# Mutating a nanobody against Clostridium tetani dTTP/UTP pyrophosphatase

The surface covered by this nanobody, on the dTTP/UTP pyrophosphatase of Clostridium tetani, combined a helical face, an acidic loop and parts of nearby strands. It offered charged side chains interspersed with hydrophobic ones. All structures and binding effects described here were predicted by computation, and none was measured in a laboratory.

Target sequence: MNFILASSSERRKELLKRIVENFEVIPSDYDEKEVAFNGNCSEYVMELSKGKALNVASKLKRDSGIIIASDTIVYFNGEVLGKPSSKEHAYEMLKSLSGEVHEVYSGIVIYDLSSKKIKADYSCSKVKFSNLDDKMIREYIKTGEPMDKAGSYGIQGYGGIFVEKIHGCYYNIVGLPINKLYFLLKEMGVNL

Starting nanobody sequence: QVQLQESGGGLVQPGGSLRLSCTASESIDLFASMGWYRQISGKERELVARIRILGGITDYSDSVKGRFTITRDNTKNTVYLQMNSLKRGDTAVYYCNALRYEGPKPRQIWGQGTQVTVSS

Residues are numbered sequentially along each chain, without an antibody numbering scheme.

All three of the binder's complementarity-determining regions (CDRs) touched the target. CDR1 made backbone hydrogen bonds to target K50 and rested against target L54 and Y111. CDR2 met target E43, M46 and E47, while CDR3 spanned the helical face and the acidic loop. Each mutant was built on the best design so far, called the template, and compared with it.

## 1. P104R

Binder P104, in CDR3, formed a backbone-to-backbone hydrogen bond with target D31. Replacing it with arginine was predicted to impair binding severely, and the template was kept.

The mutant could not be placed reliably on the target. Arginine might seem suited to an acidic loop, but proline restricts backbone rotation, and losing that restraint may have unsettled CDR3 in this sequence.

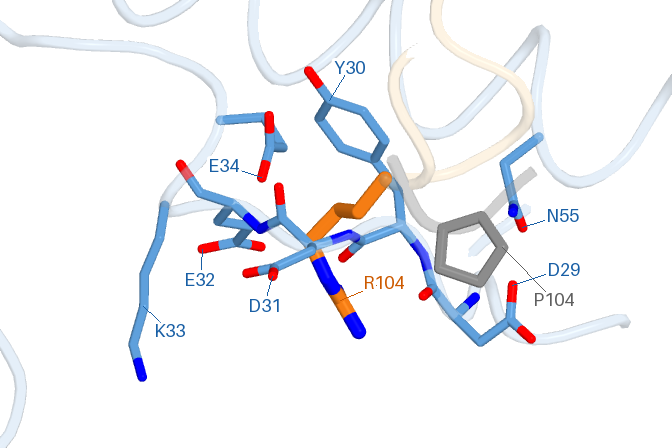
P104R laid onto the earlier design's pose near target D29, Y30, D31 and E34, with the old side chain in gray, the new one in orange and target residues in blue. Here and below, any dashes link polar atoms that lie close in one sampled model; the text counts only contacts that most of the models share.

## 2. Y101F

The ring of binder Y101, in CDR3, lay against target Y30, K50, G51 and L54, and the residue hydrogen-bonded to target E47. With phenylalanine, computed binding went down, so tyrosine stayed.

F101 preserved the packing but lacked the hydroxyl needed for the hydrogen bond. That loss may explain the cost in this template, without making the bond a general requirement.

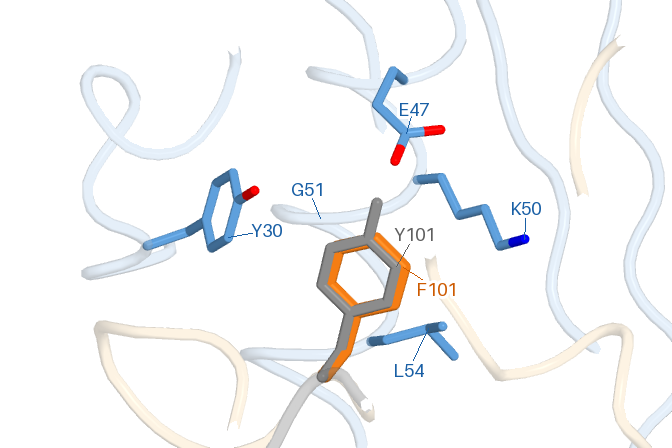
Y101F among target Y30, E47, K50, G51 and L54.

## 3. G55F

Binder G55, in CDR2, only grazed target E43. The phenylalanine mutant scored above the template and replaced it.

F55 packed against target E43, M46 and E47. Binder L54 also gained contact with target K50, while binder Y101 lost its hydrogen bond to target E47. The ring probably helped by covering surface that glycine left open, since methionine and the methylene groups of glutamate both offer nonpolar contact.

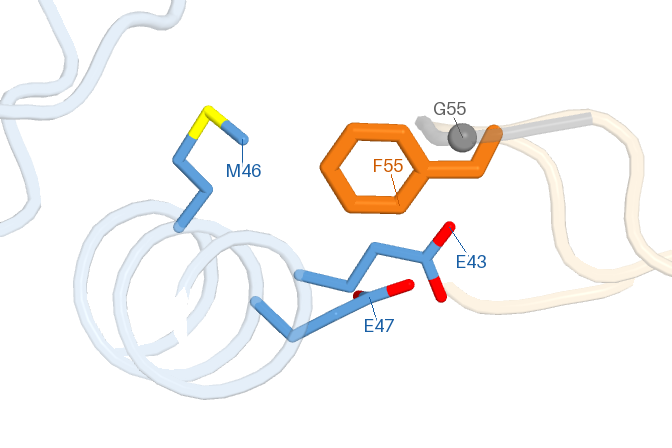
G55F beside target E43, M46 and E47.

## 4. F31V, R52G, G103E and P106I

This mutant altered all three CDRs. In the template, the backbones of binder F31 and G103 hydrogen-bonded to target K50 and N55, respectively. Binder R52 brushed target E47, and binder P106 rested on target Y30 and E34. Predicted binding was far weaker, and the set was discarded.

No dependable model of the complex emerged. Removing a glycine and a proline could have reshaped CDR3, and the changes at 52 and 103 made the binder more negative opposite an acidic surface. No single mutation could be blamed.

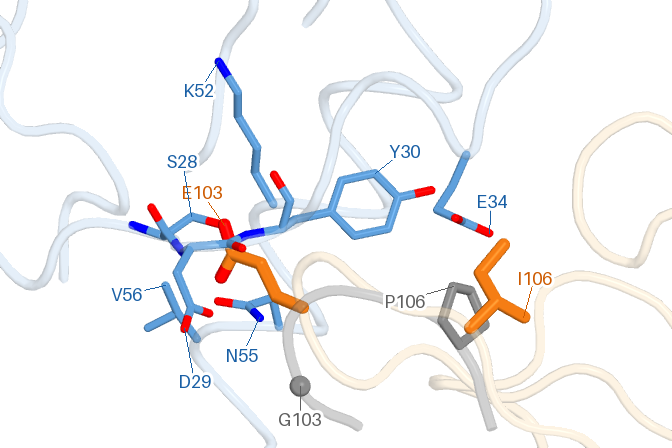
G103E and P106I laid onto the earlier design's pose near target Y30, E34 and N55.

## 5. A32K

Binder A32, in CDR1, had no lasting contact with the target. Lysine here was computed to be favorable, and the mutant became the template, now carrying G55F and A32K.

K32 hydrogen-bonded to the backbone of target E34, although binder F55 lost its packing on target E47. The long side chain apparently bridged a gap that alanine could not, and its positive charge may have suited the neighboring glutamates.

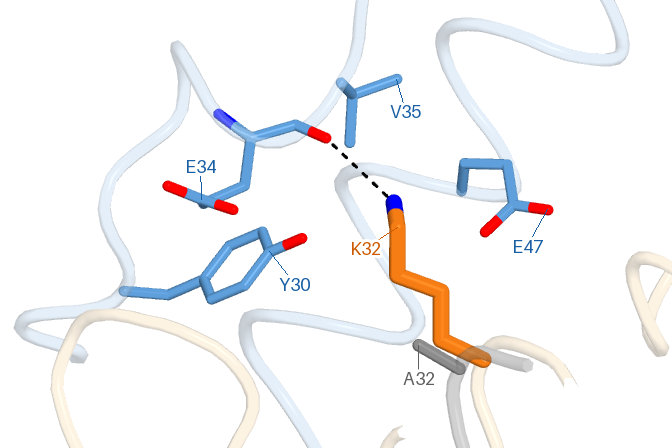
A32K near target Y30, E34, V35 and E47.

## 6. L54S, Y101I, G103L and P106N

Binder L54, in CDR2, packed against target M46 and E47. In CDR3, binder Y101 lay on target Y30, K50, G51 and L54, binder G103 bonded through its backbone to target N55, and binder P106 touched target Y30 and E34. Changing all four gave a mutant that scored far below the template and was dropped.

Its position on the target was uncertain. Serine removed hydrophobic bulk and isoleucine replaced a flat ring with a branched chain, so poorer packing was plausible. The individual effects could not be separated from this mutant.

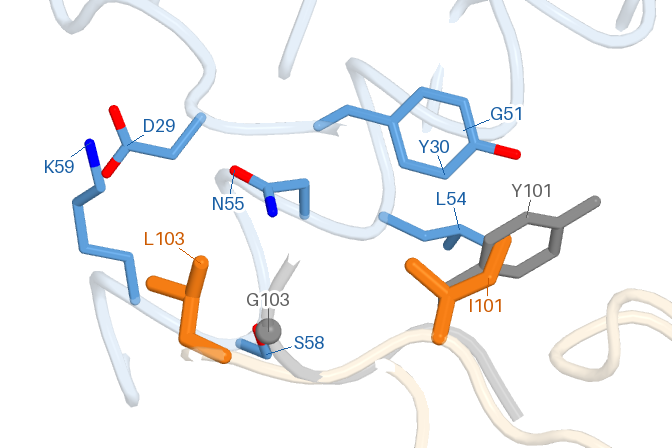
Y101I and G103L near target Y30, G51, L54, N55 and S58.

## 7. P104R

Arginine was tried again at binder position 104, where the template's proline packed on target D29 and shared a backbone hydrogen bond with target D31. Computed binding fell sharply, and proline was retained.

R104 kept both interactions and added a hydrogen bond to the backbone of target D29. Binder S27 and D29 gained bonds to the backbones of target K116 and I118, and binder R52 formed a salt bridge with target E43. Only the packing of binder P106 on target Y30 was lost. These contacts did not explain the decline, a reminder that more interactions need not mean a better design.

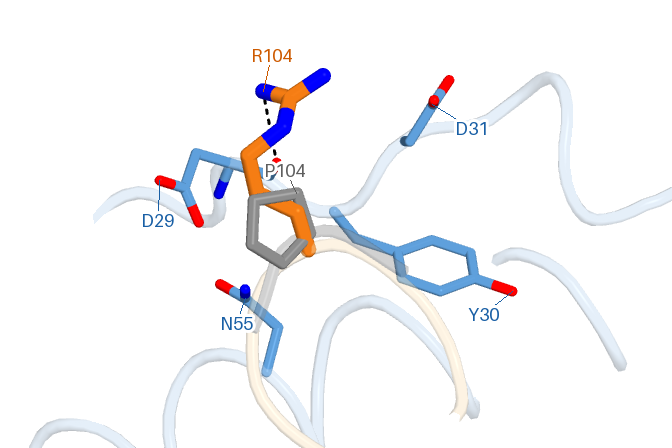
P104R beside target D29, Y30, D31 and N55.

## 8. G103L

The backbone of binder G103 hydrogen-bonded to target N55. Leucine, now introduced alone, was computed to be highly unfavorable and was not kept.

The mutant had no trustworthy binding pose. Glycine fits tight spaces and adopts backbone angles that other residues resist, so leucine may have crowded or strained this part of CDR3. That effect could also have contributed to the outcome of mutant 6.

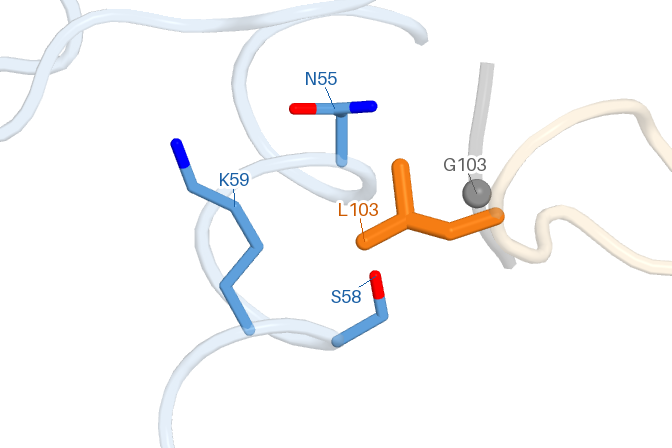
G103L near target N55, S58 and K59.

## 9. P106E

Binder P106 packed against target Y30 and E34. With glutamate in its place, predicted binding was much weaker, and the template stood.

E106 hydrogen-bonded to target Y30, packed on target E34 and bonded to it through the backbone. Binder R52, F55 and K105 also gained contacts with target E43, E47 and D31, respectively. However, the new carboxylate lay close to that of target E34, and repulsion between them probably outweighed the gains.

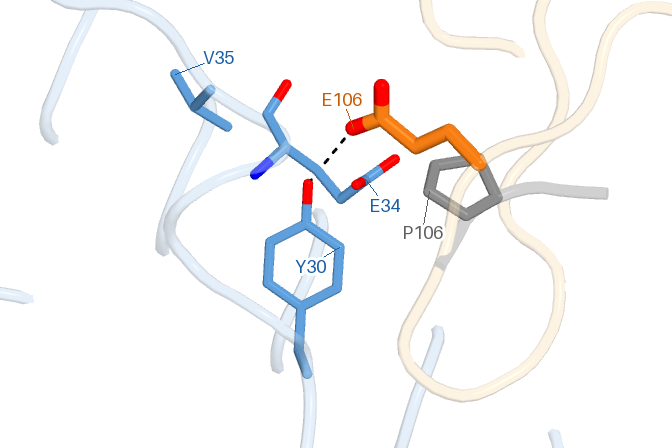
P106E beside target Y30, E34 and V35.

## 10. K105F

Binder K105, in CDR3, lay against target E34. Phenylalanine was predicted to impair binding greatly, so lysine remained.

The complex could not be modelled with confidence. A flexible, positive side chain had given way to a rigid, neutral ring near target D31 and E34, which probably made a poorer match to this acidic region.

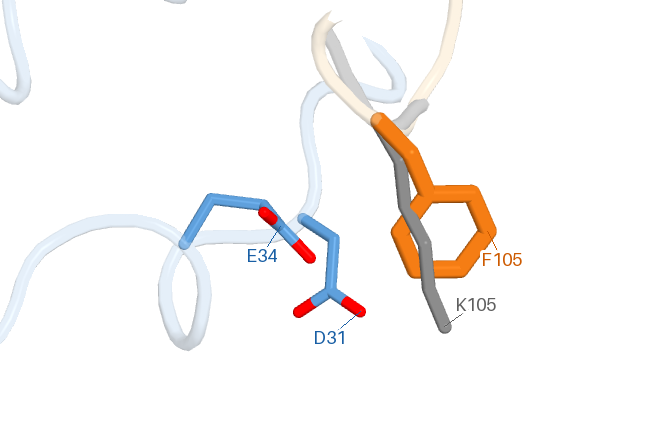
K105F near target D31 and E34.

## 11. F31E

Binder F31, in CDR1, contacted the target through a backbone hydrogen bond to K50. The glutamate mutant scored below the template and was set aside.

E31 kept that bond, so direct contacts did not account for the difference. The ring may have supported the shape of CDR1, or the added negative charge may have been unwelcome near an acidic surface.

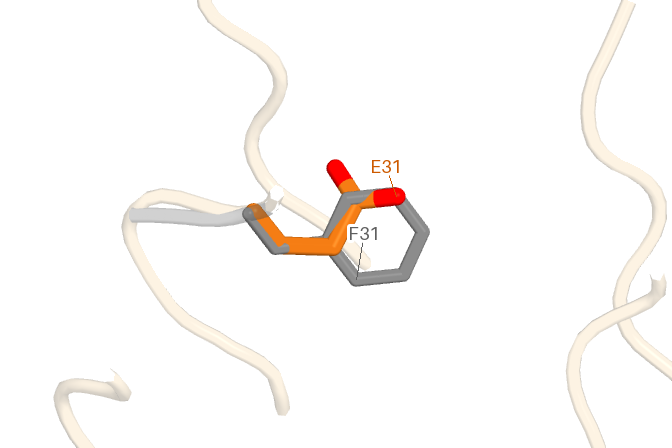
F31E, with no target residue close enough to be drawn.

## 12. I28L, G56N, P104R and P106T

Binder I28 in CDR1 and G56 in CDR2 had no stable target contacts. Binder P104 packed on target D29 and bonded to the backbone of target D31, while binder P106 rested on target Y30 and E34. Together, the four mutations were predicted to improve binding, and all entered the template.

L28 and N56 still made no steady contact. R104 kept the proline's interactions and added both a backbone-directed hydrogen bond and a salt bridge to target D29. T106 hydrogen-bonded to target E34 through its backbone and side chain. In CDR1, binder S27 bonded to the backbone of target K116, and binder D29 bonded to the backbone of target I118 and packed against that residue.

P104R alone had twice been strongly unfavorable, so its effect appeared to depend on its companions. Threonine, which bonded to target E34 without bringing a like charge, may have let the loop accommodate arginine. The gain nevertheless belonged to the set as a whole.

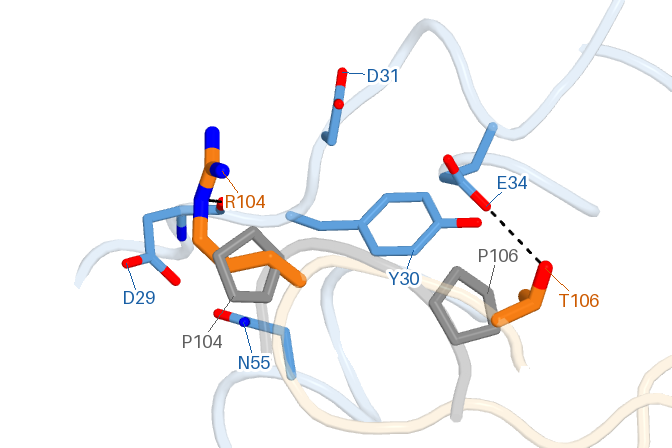
P104R and P106T beside target D29, Y30, D31 and E34.

## 13. G103L

In the new template, binder G103 still bonded through its backbone to target N55. Computed binding went down with leucine, though less steeply than in mutant 8, and glycine stayed.

L103 preserved the hydrogen bond but added no contact. A penalty in both templates suggested that the position favored glycine's small size or backbone freedom.

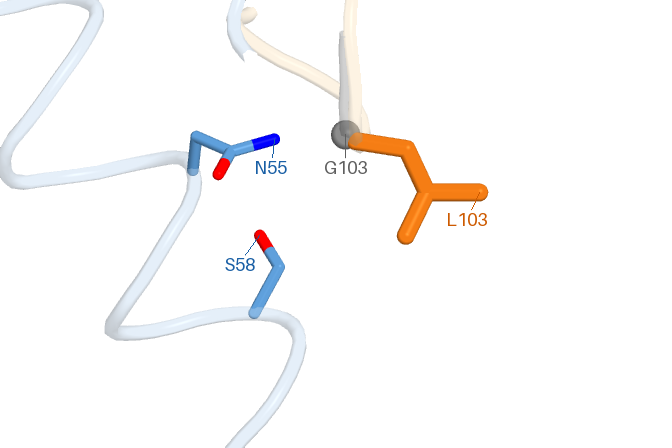
G103L beside target N55 and S58.

## 14. K32I

Binder K32 hydrogen-bonded to the backbone of target E34 and packed on target E47. The isoleucine mutant scored far below the template and was rejected.

I32 retained the packing but lost the hydrogen bond, and binder S27 and D29 lost their contacts with target K116 and I118. New contacts from binder L30, F55 and Y101 to target I118, S42 and E47, respectively, did not compensate. Together with mutant 5, this suggested that lysine's charged tip mattered more than hydrophobic bulk.

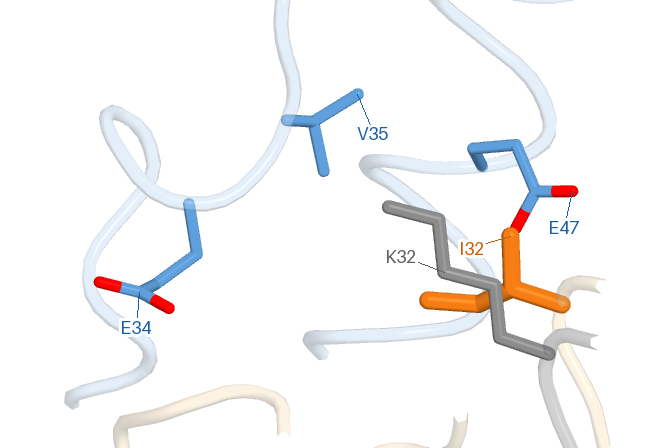
K32I near target E34, V35 and E47.

## 15. Y101F

In this template, binder Y101 packed on target Y30, K50, G51 and L54 and once more hydrogen-bonded to target E47. With phenylalanine, predicted binding was essentially unchanged, and the template was retained.

F101 kept the packing and extended it to target E47. Binder S27 and F55 also gained packing on target K116 and E47, respectively. These contacts may have offset the missing hydrogen bond, whose value, in light of mutant 2, seemed to depend on the surrounding interface.

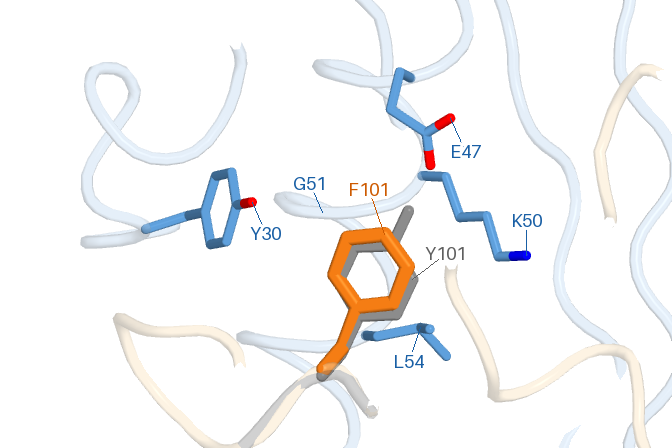
Y101F among target Y30, E47, K50, G51 and L54.

## The final design and what the target wants

Mutant 12 was the best design overall, carrying I28L, A32K, G55F, G56N, P104R and P106T. Its predicted binding was far stronger than that of the starting nanobody, and its interface was modelled with confidence.

Final nanobody sequence: QVQLQESGGGLVQPGGSLRLSCTASESLDLFKSMGWYRQISGKERELVARIRILFNITDYSDSVKGRFTITRDNTKNTVYLQMNSLKRGDTAVYYCNALRYEGRKTRQIWGQGTQVTVSS

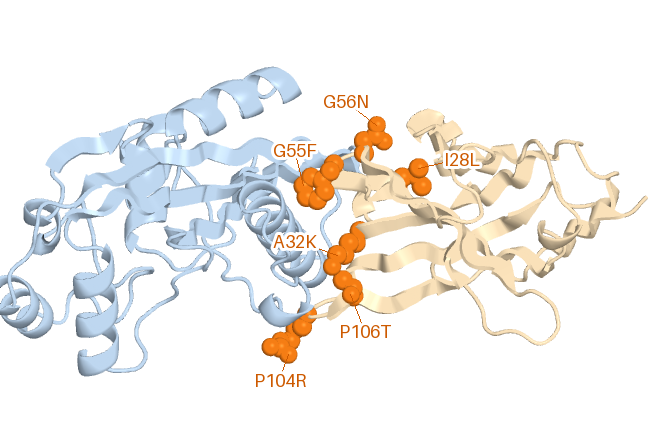
The final complex, with the target in pale blue, the binder in pale orange and side chains that differ from the start as orange spheres.

On the helical face, the predictions favored an aromatic ring at binder position 101, against target Y30, K50, G51 and L54, with tyrosine the safer choice. They also favored phenylalanine at binder 55, over target E43 and M46. Nearby, binder L54 supplied hydrophobic packing and binder R52 a salt bridge to target E43, though neither was mutated alone. CDR1 bonded to target K50 and the backbones of target K116 and I118.

Around target D29, D31 and E34, the predictions favored positive charge and hydrogen-bond donors. Lysine was preferred at binder positions 32 and 105, the latter ending in salt bridges with target D31 and E34. Binder R104 and T106 were favorable as part of a set that included L28 and N56.

The predictions argued against glutamate at binder 31 or 106, hydrophobic replacements for the lysines at 32 and 105, leucine in place of G103, and arginine at 104 on its own.